# Substitutions in a minibinder against a COI1 F-box domain-containing protein

An arginine on a loop of the target lies against a methionine of the starting binder and forms salt bridges with an aspartate and a glutamate. The target is a COI1 F-box domain-containing protein from fabids, and the design is an 87-residue minibinder that meets it with two helices. All structures and effects on binding described here are computed predictions rather than measurements.

Target sequence: MVEMVWQQLGVGFAFSLKILNLRLCRTVGDESIVAIAEGCPLLEEWNLALCHGVRIVGWSSIGMNCHKLEKLHVNRCRSLCDGGLLALQNGCKQLSVLYMNGCSRITSTAIELFKCYRSDVTIKEEEKMCIGAYVGI

Starting design: GRAERRVEELIREVRAKYRFLKRLLGELKREVKRARGQGDRRRERAAKRVVFYLRLILRDNRAMLRELREILRELRRQRRRRRRRRQ

Here is the predicted structure of the unmutated complex.
């Protein structure tokens, strides 16, 4: 019931969107991430690899809004820092797989803490150019 | 060559993503219309916001395809010139 009320705050179809691939989309930044995270809180898999414009505001918005996220691809996100990883750690409680490598702004300490707090998450280094079938079409 | 193959792979990736996002944009535009018809202003505004940013993403993806295709044509032209000089 409460979850249904939150779903009514956005678009009907956008709330049902579960899989979104934005890998290597040069114009993706915090403003687009905030709009999508707020409008599509039912996302289960999101590929943001090589989205260099996503910074702490974007990562925080994902953590605050995307509670159903099970798989997230952040390979080579140049602006993913320790704070962004922490936001994902604390907010994405359904996360089971994190595709992550080449994130040079994340310290080894932050990765170790993530692994301790979220031993339920598998970190994979492979990159996926295509993810899942589009749900909702 | 090697560079040609890498560019061809990128073109396939960007083209597949473009098709997917274009379908999604169509669905979201229909959601804007549905929300408007139902008088649901919050849902309409949220859908319009997502539509706005998806349009920017699609525009850039189309530009990227053009850029990649130009690079591939130049690589193929350079390969043909090298072959002709070697006979």
């Amino acid at each position: 019931m409460v979850e249904m009320v939150w779903q009514q705050l956005g678009v009907g179809f956008a709330f049902s969107l579960k899989i979104l691939n934005l890998r290597l989309c040069r114009t993706v930044g915090d403003e687009s991430i905030v709009a999508i995270a707020e409008g599509c809180p039912l996302l289960e898999e999101w590929n943001l690899a090589l989205c260099h414009g996503v910074r702490i505001v974007g990562w925080s918005s994902i953590g605050m809004n995307c509670h159903k996220l099970e798989k997230l691809h952040v390979n080579r996100c140049r602006s993913l820092c320790d704070g962004g990883l922490l936001a994902l750690q604390n907010g994405c409680k359904q996360l089971s797989v994190l595709y992550m490598n080449g994130c040079s702004r994340i310290t080894s300490t932050a990765i170790e803490l993530f692994k301790c707090y979220r031993s339920d998450v598998t970190i994979k280094e492979e990159e996926k150019m295509c993810i899942g079938a589009y749900v909702g079409i | 060559g090697r560079a040609e193959r890498r560019v061809e792979e990128l073109i396939r990736e960007v083209r597949a993503k473009y098709r997917f996002l274009k379908r999604l944009l169509g669905e979201l535009k229909r959601e804007v219309k549905r929300a408007r018809g139902q008088g649901d202003r919050r849902r309409e505004r949220a859908a319009k916001r997502v539509v706005f940013y998806l349009r920017l993403i699609l525009r850039d993806n189309r530009a990227m395809l053009r850029e990649l295709r130009e690079i591939l044509r130049e690589l193929r032209r350079q390969r043909r010139r090298r072959r002709r000089r070697r006979q």

The arginine is target R26, and its binder neighbours are D60, M64 and E67 on helix 2. That helix also runs along target E31 to E38, while helix 1 reaches target F13, L17 and N21 to C25. Substitutions always refer to the binder. Each variant is made from, and compared with, the best design so far, initially the starting design.

## K17Q

K17, on helix 1, rests against target N21 and C25 and hydrogen-bonds to the backbone of R23. With glutamine here, the design is expected to be a much weaker binder. Q17 hydrogen-bonds to target N21 and the backbones of N21 and R23, but leaves C25, and the binder shifts. The added bonds apparently do not make up for the lost packing or charge in this setting.

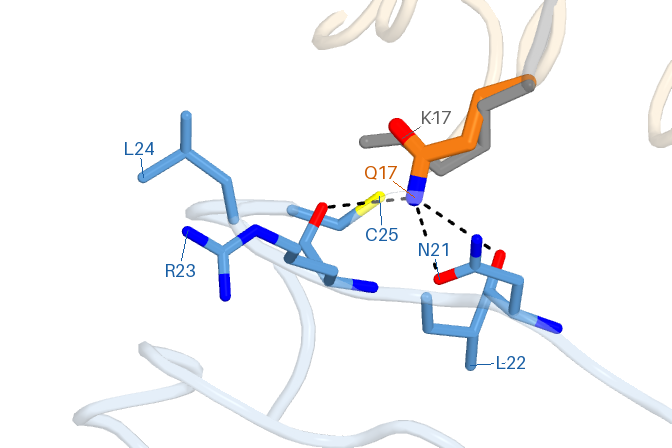
K17Q near target N21, R23 and C25, with the old side chain in gray, the new one in orange and target residues in blue. Only one of the repeated predictions is pictured each time, with dashes for its possible hydrogen bonds; a bond that most other predictions lack is treated as absent in the text.

## E13Q+L28E+R43Q

Binder E13 forms a salt bridge with target R23 and touches M129, L28 lies against target F13, and R43 grazes target L9 and G12. A much weaker binder is expected, and the variant cannot be placed reliably on the target. Losing a charge pair and putting an acid beside an aromatic ring could each contribute.

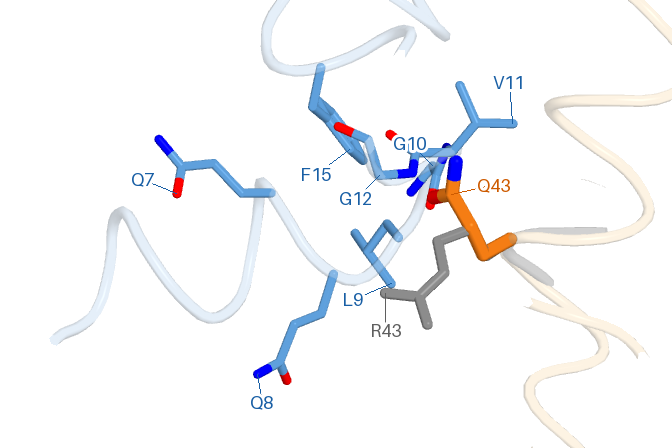
R43Q near target L9 and G12, with the variant laid onto the earlier pose.

## L24M+A46G+L56V

Binder L24 sits against target F13 and L17. On helix 2, A46 has no lasting contact and L56 brushes target T27. The variant is expected to bind much more weakly. In a shifted pose, M24 trades target F13 for L20, and V56 settles against T27. The lost aromatic contact may matter, as may glycine's tendency to loosen a helix.

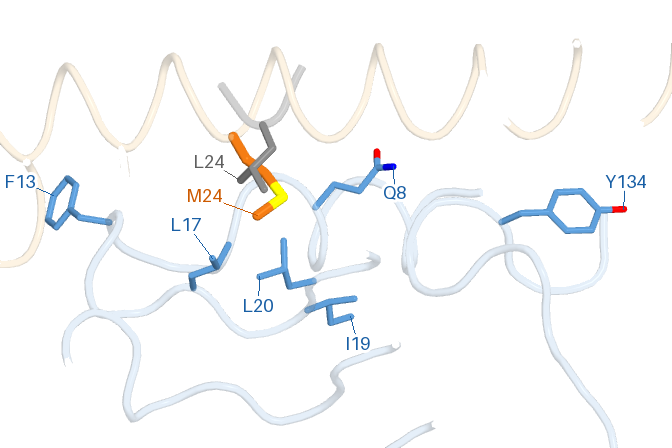
L24M near target F13, L17 and L20.

## E13R+I57W+E67I

Binder E13 and E67 pair with target R23 and R26, respectively, and I57 nestles against target L22, C25 and V28. Together these substitutions are expected to give a far weaker binder, with no dependable placement. Both acids are gone, and tryptophan may be too large for the isoleucine's space, but the effects cannot be separated.

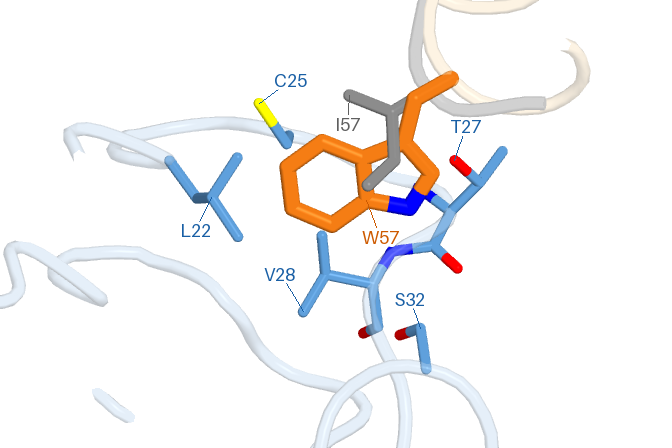
I57W near target L22, C25 and V28, with the variant laid onto the earlier pose.

## N61R

N61, on helix 2, only skims target C25. Arginine here is expected to make the design a much weaker binder. R61 lies against target C25 and hydrogen-bonds to the backbone of L24, but brings positive charge close to R26. The binder moves, bringing A46 onto target F13 while breaking the E13 salt bridge and the K17 contact with target C25. In this background, those losses and the repulsion may outweigh the gains.

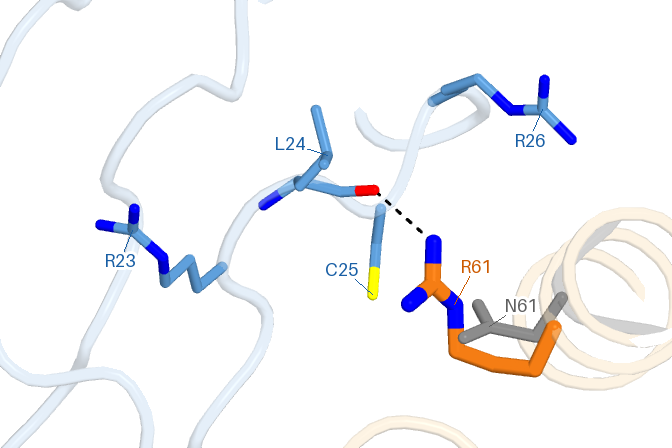
N61R beside target L24, C25 and R26.

## L21Y+E31K+I57L

Binder L21 and I57 both touch target L22, with I57 also reaching C25 and V28, and binder E31 lies along target F13. The expected result is a much weaker binder whose position is uncertain. The hydrophobic fit around target L22 may be sensitive to shape, although the charge reversal could also be responsible.

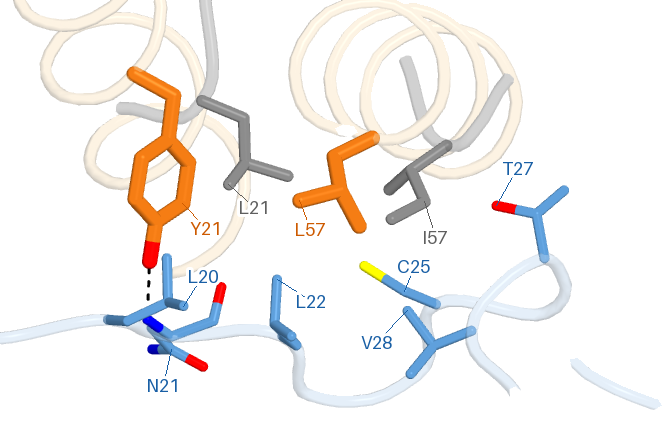
I57L and L21Y near target L22, C25 and V28.

## M64F

M64, on helix 2, rests against target L24 and R26. With phenylalanine, the design is expected to be a stronger binder, and it becomes the best design so far. F64 keeps the same partners, and its flat, rigid ring plausibly suits a leucine and an arginine better than flexible methionine does. The pose adjusts, so that K17 leaves target N21 and D60 loses its hydrogen bond to the target R26 backbone. M64F is carried forward.

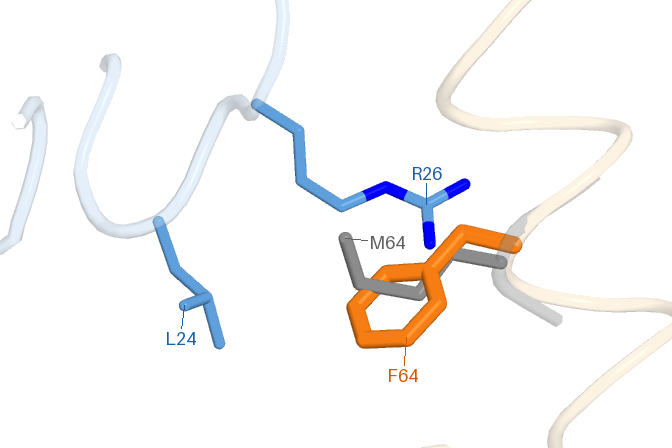
M64F beside target L24 and R26.

## E27Y+R43S+R49W

In the F64 design, E27 has no persistent contact and R43 touches target V11. R49 lies across target A35 and forms a salt bridge with E38. This variant is expected to be a much weaker binder. Y27 finds no partner, S43 only grazes target F13, and W49 just reaches target A35. The missing salt bridge is a plausible cause, though it is not isolated here.

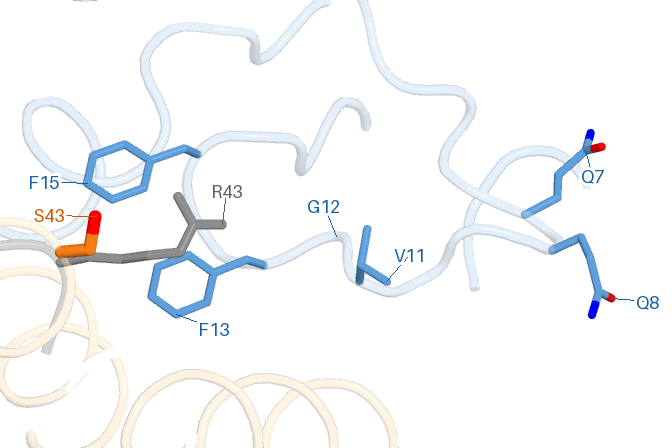
R43S near target V11 and F13.

## E13I+V50S+F64Q

Binder E13 contacts target R23 and M129, V50 meets target I36, and F64 covers target L24 and R26. A far weaker binder is expected, and no trustworthy arrangement of the complex emerges. The variant removes a salt bridge and turns two hydrophobic side chains polar, any of which could be costly.

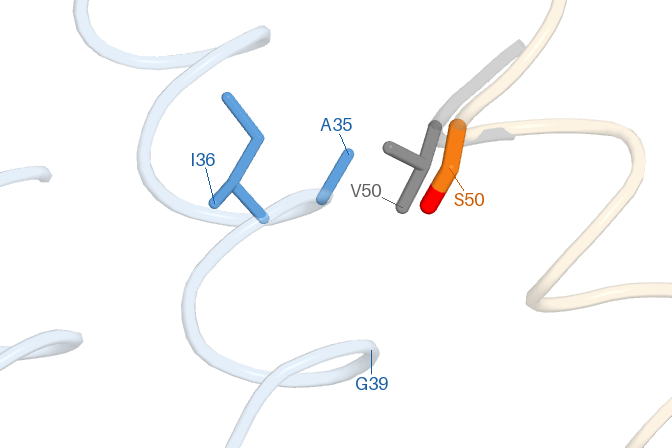
V50S near target A35, I36 and G39, with the variant laid onto the earlier pose.

## R49I

R49, on helix 2, stretches over target A35 and pairs with E38. Isoleucine is expected to make a much weaker binder, and the placement becomes unreliable. Neither isoleucine nor the earlier tryptophan can pair with a glutamate, which suggests that this position needs a long, positive side chain.

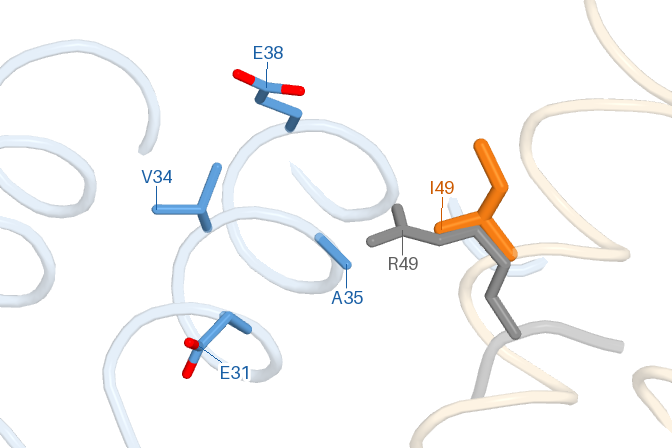
R49I near target A35 and E38.

## E13R+L28F+R43Y

Binder E13 contacts target R23 and M129, L28 touches target F13, and R43 touches target V11. Binding is expected to be much weaker, with no well-defined pose. An arginine at position 13 could repel target R23, but the two new aromatic rings may also fit poorly.

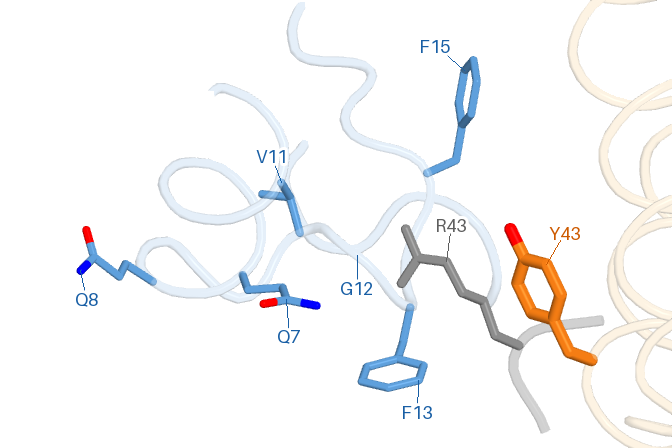
R43Y near target V11, G12 and F13.

## L28Q

L28, on helix 1, sits against target F13. The glutamine variant is expected to be a far weaker binder and has no settled position on the target. A polar amide is probably a poor substitute for leucine beside that ring. Leucine's shape may count too, although the phenylalanine tried here came with other substitutions.

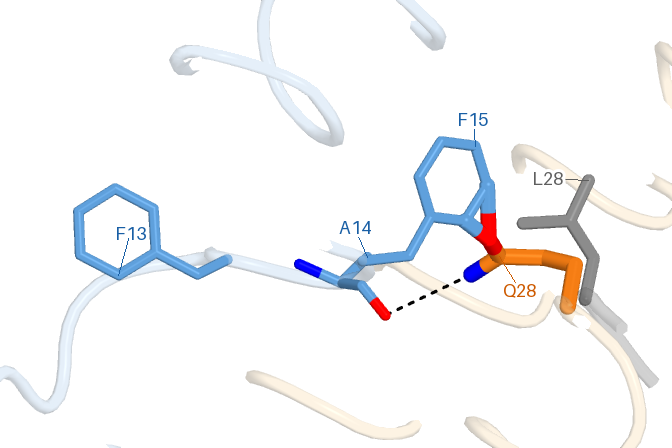
L28Q near target F13, A14 and F15.

## F20E+R42Y+N61I

Binder F20 lightly touches target I19 and L20, R42 has no regular partner, and N61 skims target C25. This combination is expected to yield a much weaker binder. I61 rests against target C25, E20 grazes target I19, and Y42 stays free. As the binder shifts, L28 gains target F15, but E13 loses its salt bridge and binder E31 leaves target F13. Those losses, or an acid beside hydrophobic residues, may explain the result.

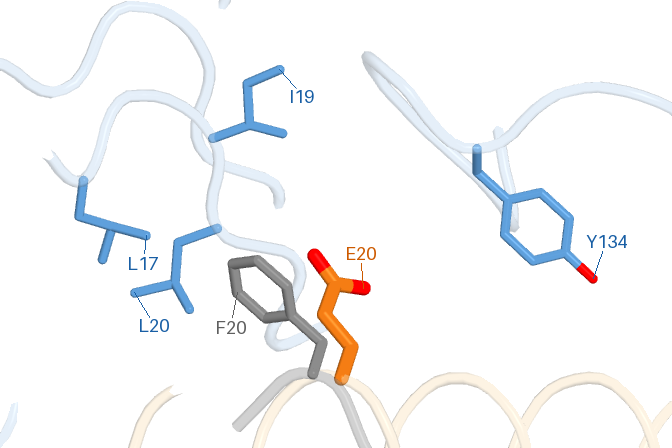
F20E near target L17, I19 and L20.

## Y53V

Y53, on helix 2, hydrogen-bonds to target E31 and lies along E31, S32 and A35. The valine variant is expected to be about as strong a binder, and it is not carried forward. In a shifted pose, V53 leaves target E31, keeps S32 and A35, and gains I36. The new hydrophobic contact may offset what is lost.

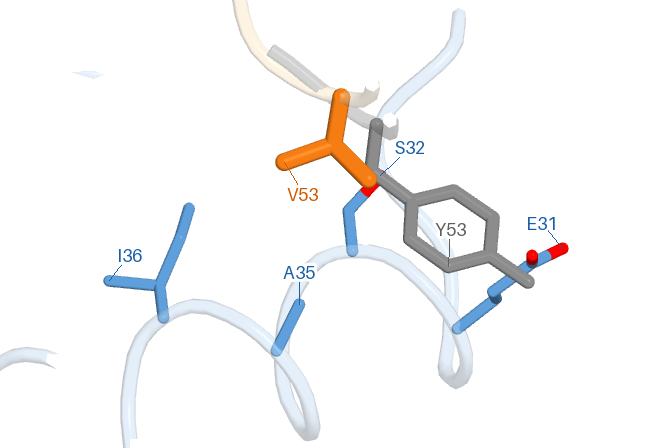
Y53V near target E31, S32, A35 and I36.

## Y53F

This substitution removes only the hydroxyl from Y53, which hydrogen-bonds to target E31. Expected binding is essentially unchanged, and tyrosine stays. F53 keeps the contacts with target E31, S32 and A35, while binder F20 gains target W6. Together with Y53V, this suggests that the hydrogen bond contributes little.

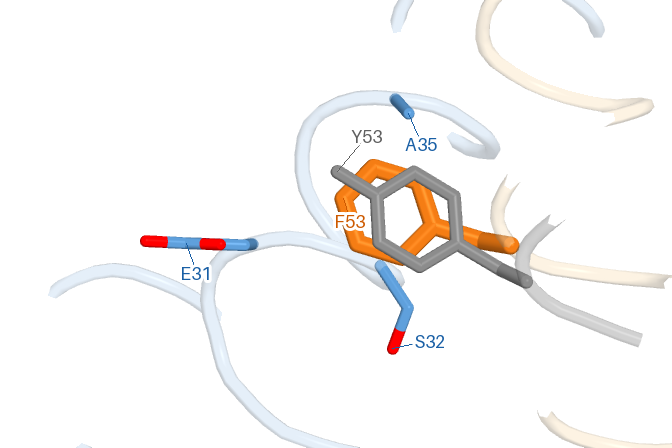
Y53F near target E31, S32 and A35.

## R42E

R42, on helix 2, makes no lasting contact with the target. Reversing its charge is expected to leave the design neither a stronger nor a weaker binder, and arginine is retained. E42 also lacks a partner, which probably explains the indifference.

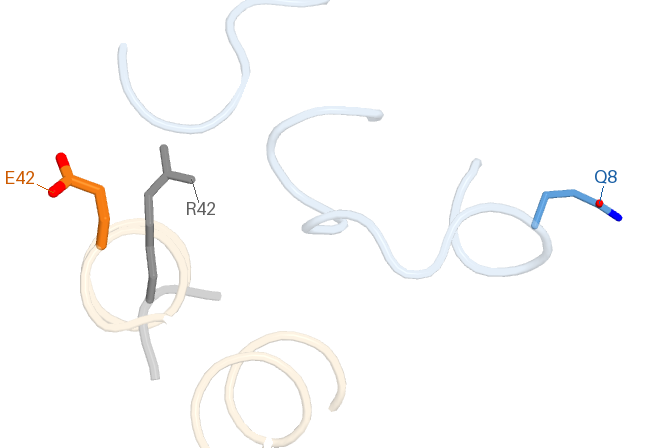
R42E with target Q8.

## L24K+E27D+Y53W

Binder L24 touches target L17, E27 has no stable contact, and Y53 lies along target E31, S32 and A35. The variant is expected to be a much weaker binder and cannot be positioned with confidence. Lysine brings charge to a hydrophobic contact, and tryptophan may overfill a site that accepts smaller residues, but no substitution can be singled out.

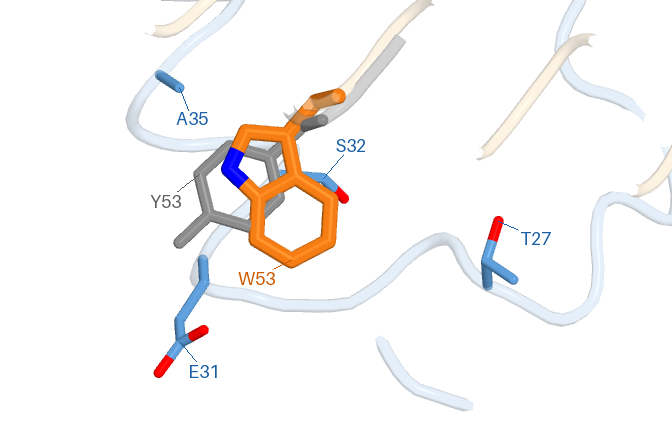
Y53W near target E31, S32 and A35.

## R6E+K17Q+N61R

R6, on helix 1, has no steady partner. K17 touches target R23 and C25 and hydrogen-bonds to the R23 backbone, while N61 skims target C25. The design is expected to be a stronger binder, and all three substitutions are kept.

In a shifted pose, Q17 hydrogen-bonds to the backbones of target N21 and R23. R61 lies against target C25 and bonds to the L24 backbone, despite the nearby charge of R26. D60 regains its bond to the target R26 backbone, and E6 makes no steady contact.

K17Q and N61R were each predicted to weaken the starting design greatly. Here R61 may take over target C25 as Q17 binds the neighbouring backbone, but F64 and E6 are also present, so the contacts alone do not explain the reversal.

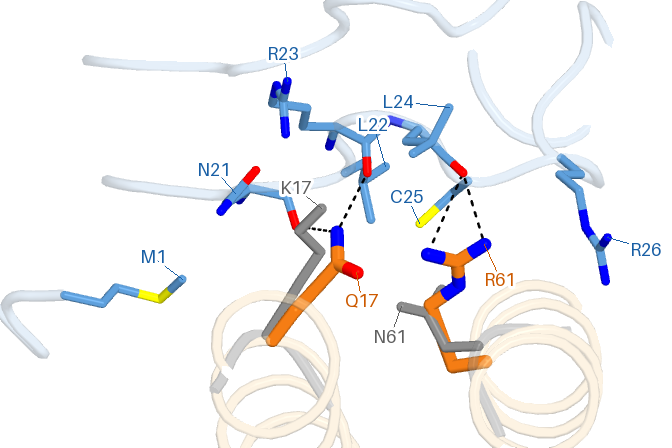
K17Q and N61R near target N21 to R26, with the old binder laid onto the new pose.

## Final design

The best design overall carries R6E+K17Q+N61R+M64F. It has a confidently modelled interface and is expected to be a much stronger binder than the starting design.

Final sequence: GRAEREVEELIREVRAQYRFLKRLLGELKREVKRARGQGDRRRERAAKRVVFYLRLILRDRRAFLRELREILRELRRQRRRRRRRRQ

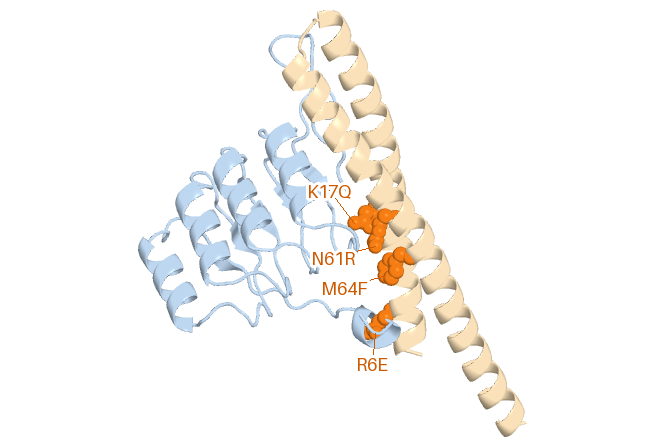
The final complex, with the target in pale blue, the binder in pale orange and side chains that differ from the start as orange spheres.

## What the target wants from a binder

The predictions favor a binder that surrounds the target's L22 to V28 loop. Phenylalanine is preferred to methionine at binder position 64, against target L24 and R26. Acids at 60 and 67 pair with target R26, and one at 13 pairs with target R23. Hydrophobic L21 and I57 meet target L22, and V50 meets target I36. The changes tried at these acidic and hydrophobic positions came only in combinations, so their individual importance is inferred.

Single substitutions support arginine at binder position 49, opposite target E38, and leucine over glutamine at 28, although L28 is not among the final interface contacts. Position 53 accepts tyrosine, phenylalanine or valine, and position 42 accepts either charge. Q17 and R61 reach the target backbone, but are favored only in the design that has both, along with E6 and F64.

The predictions argue against removing the salt bridges, putting polar groups into hydrophobic contacts, or assuming that a substitution behaves alike in every background.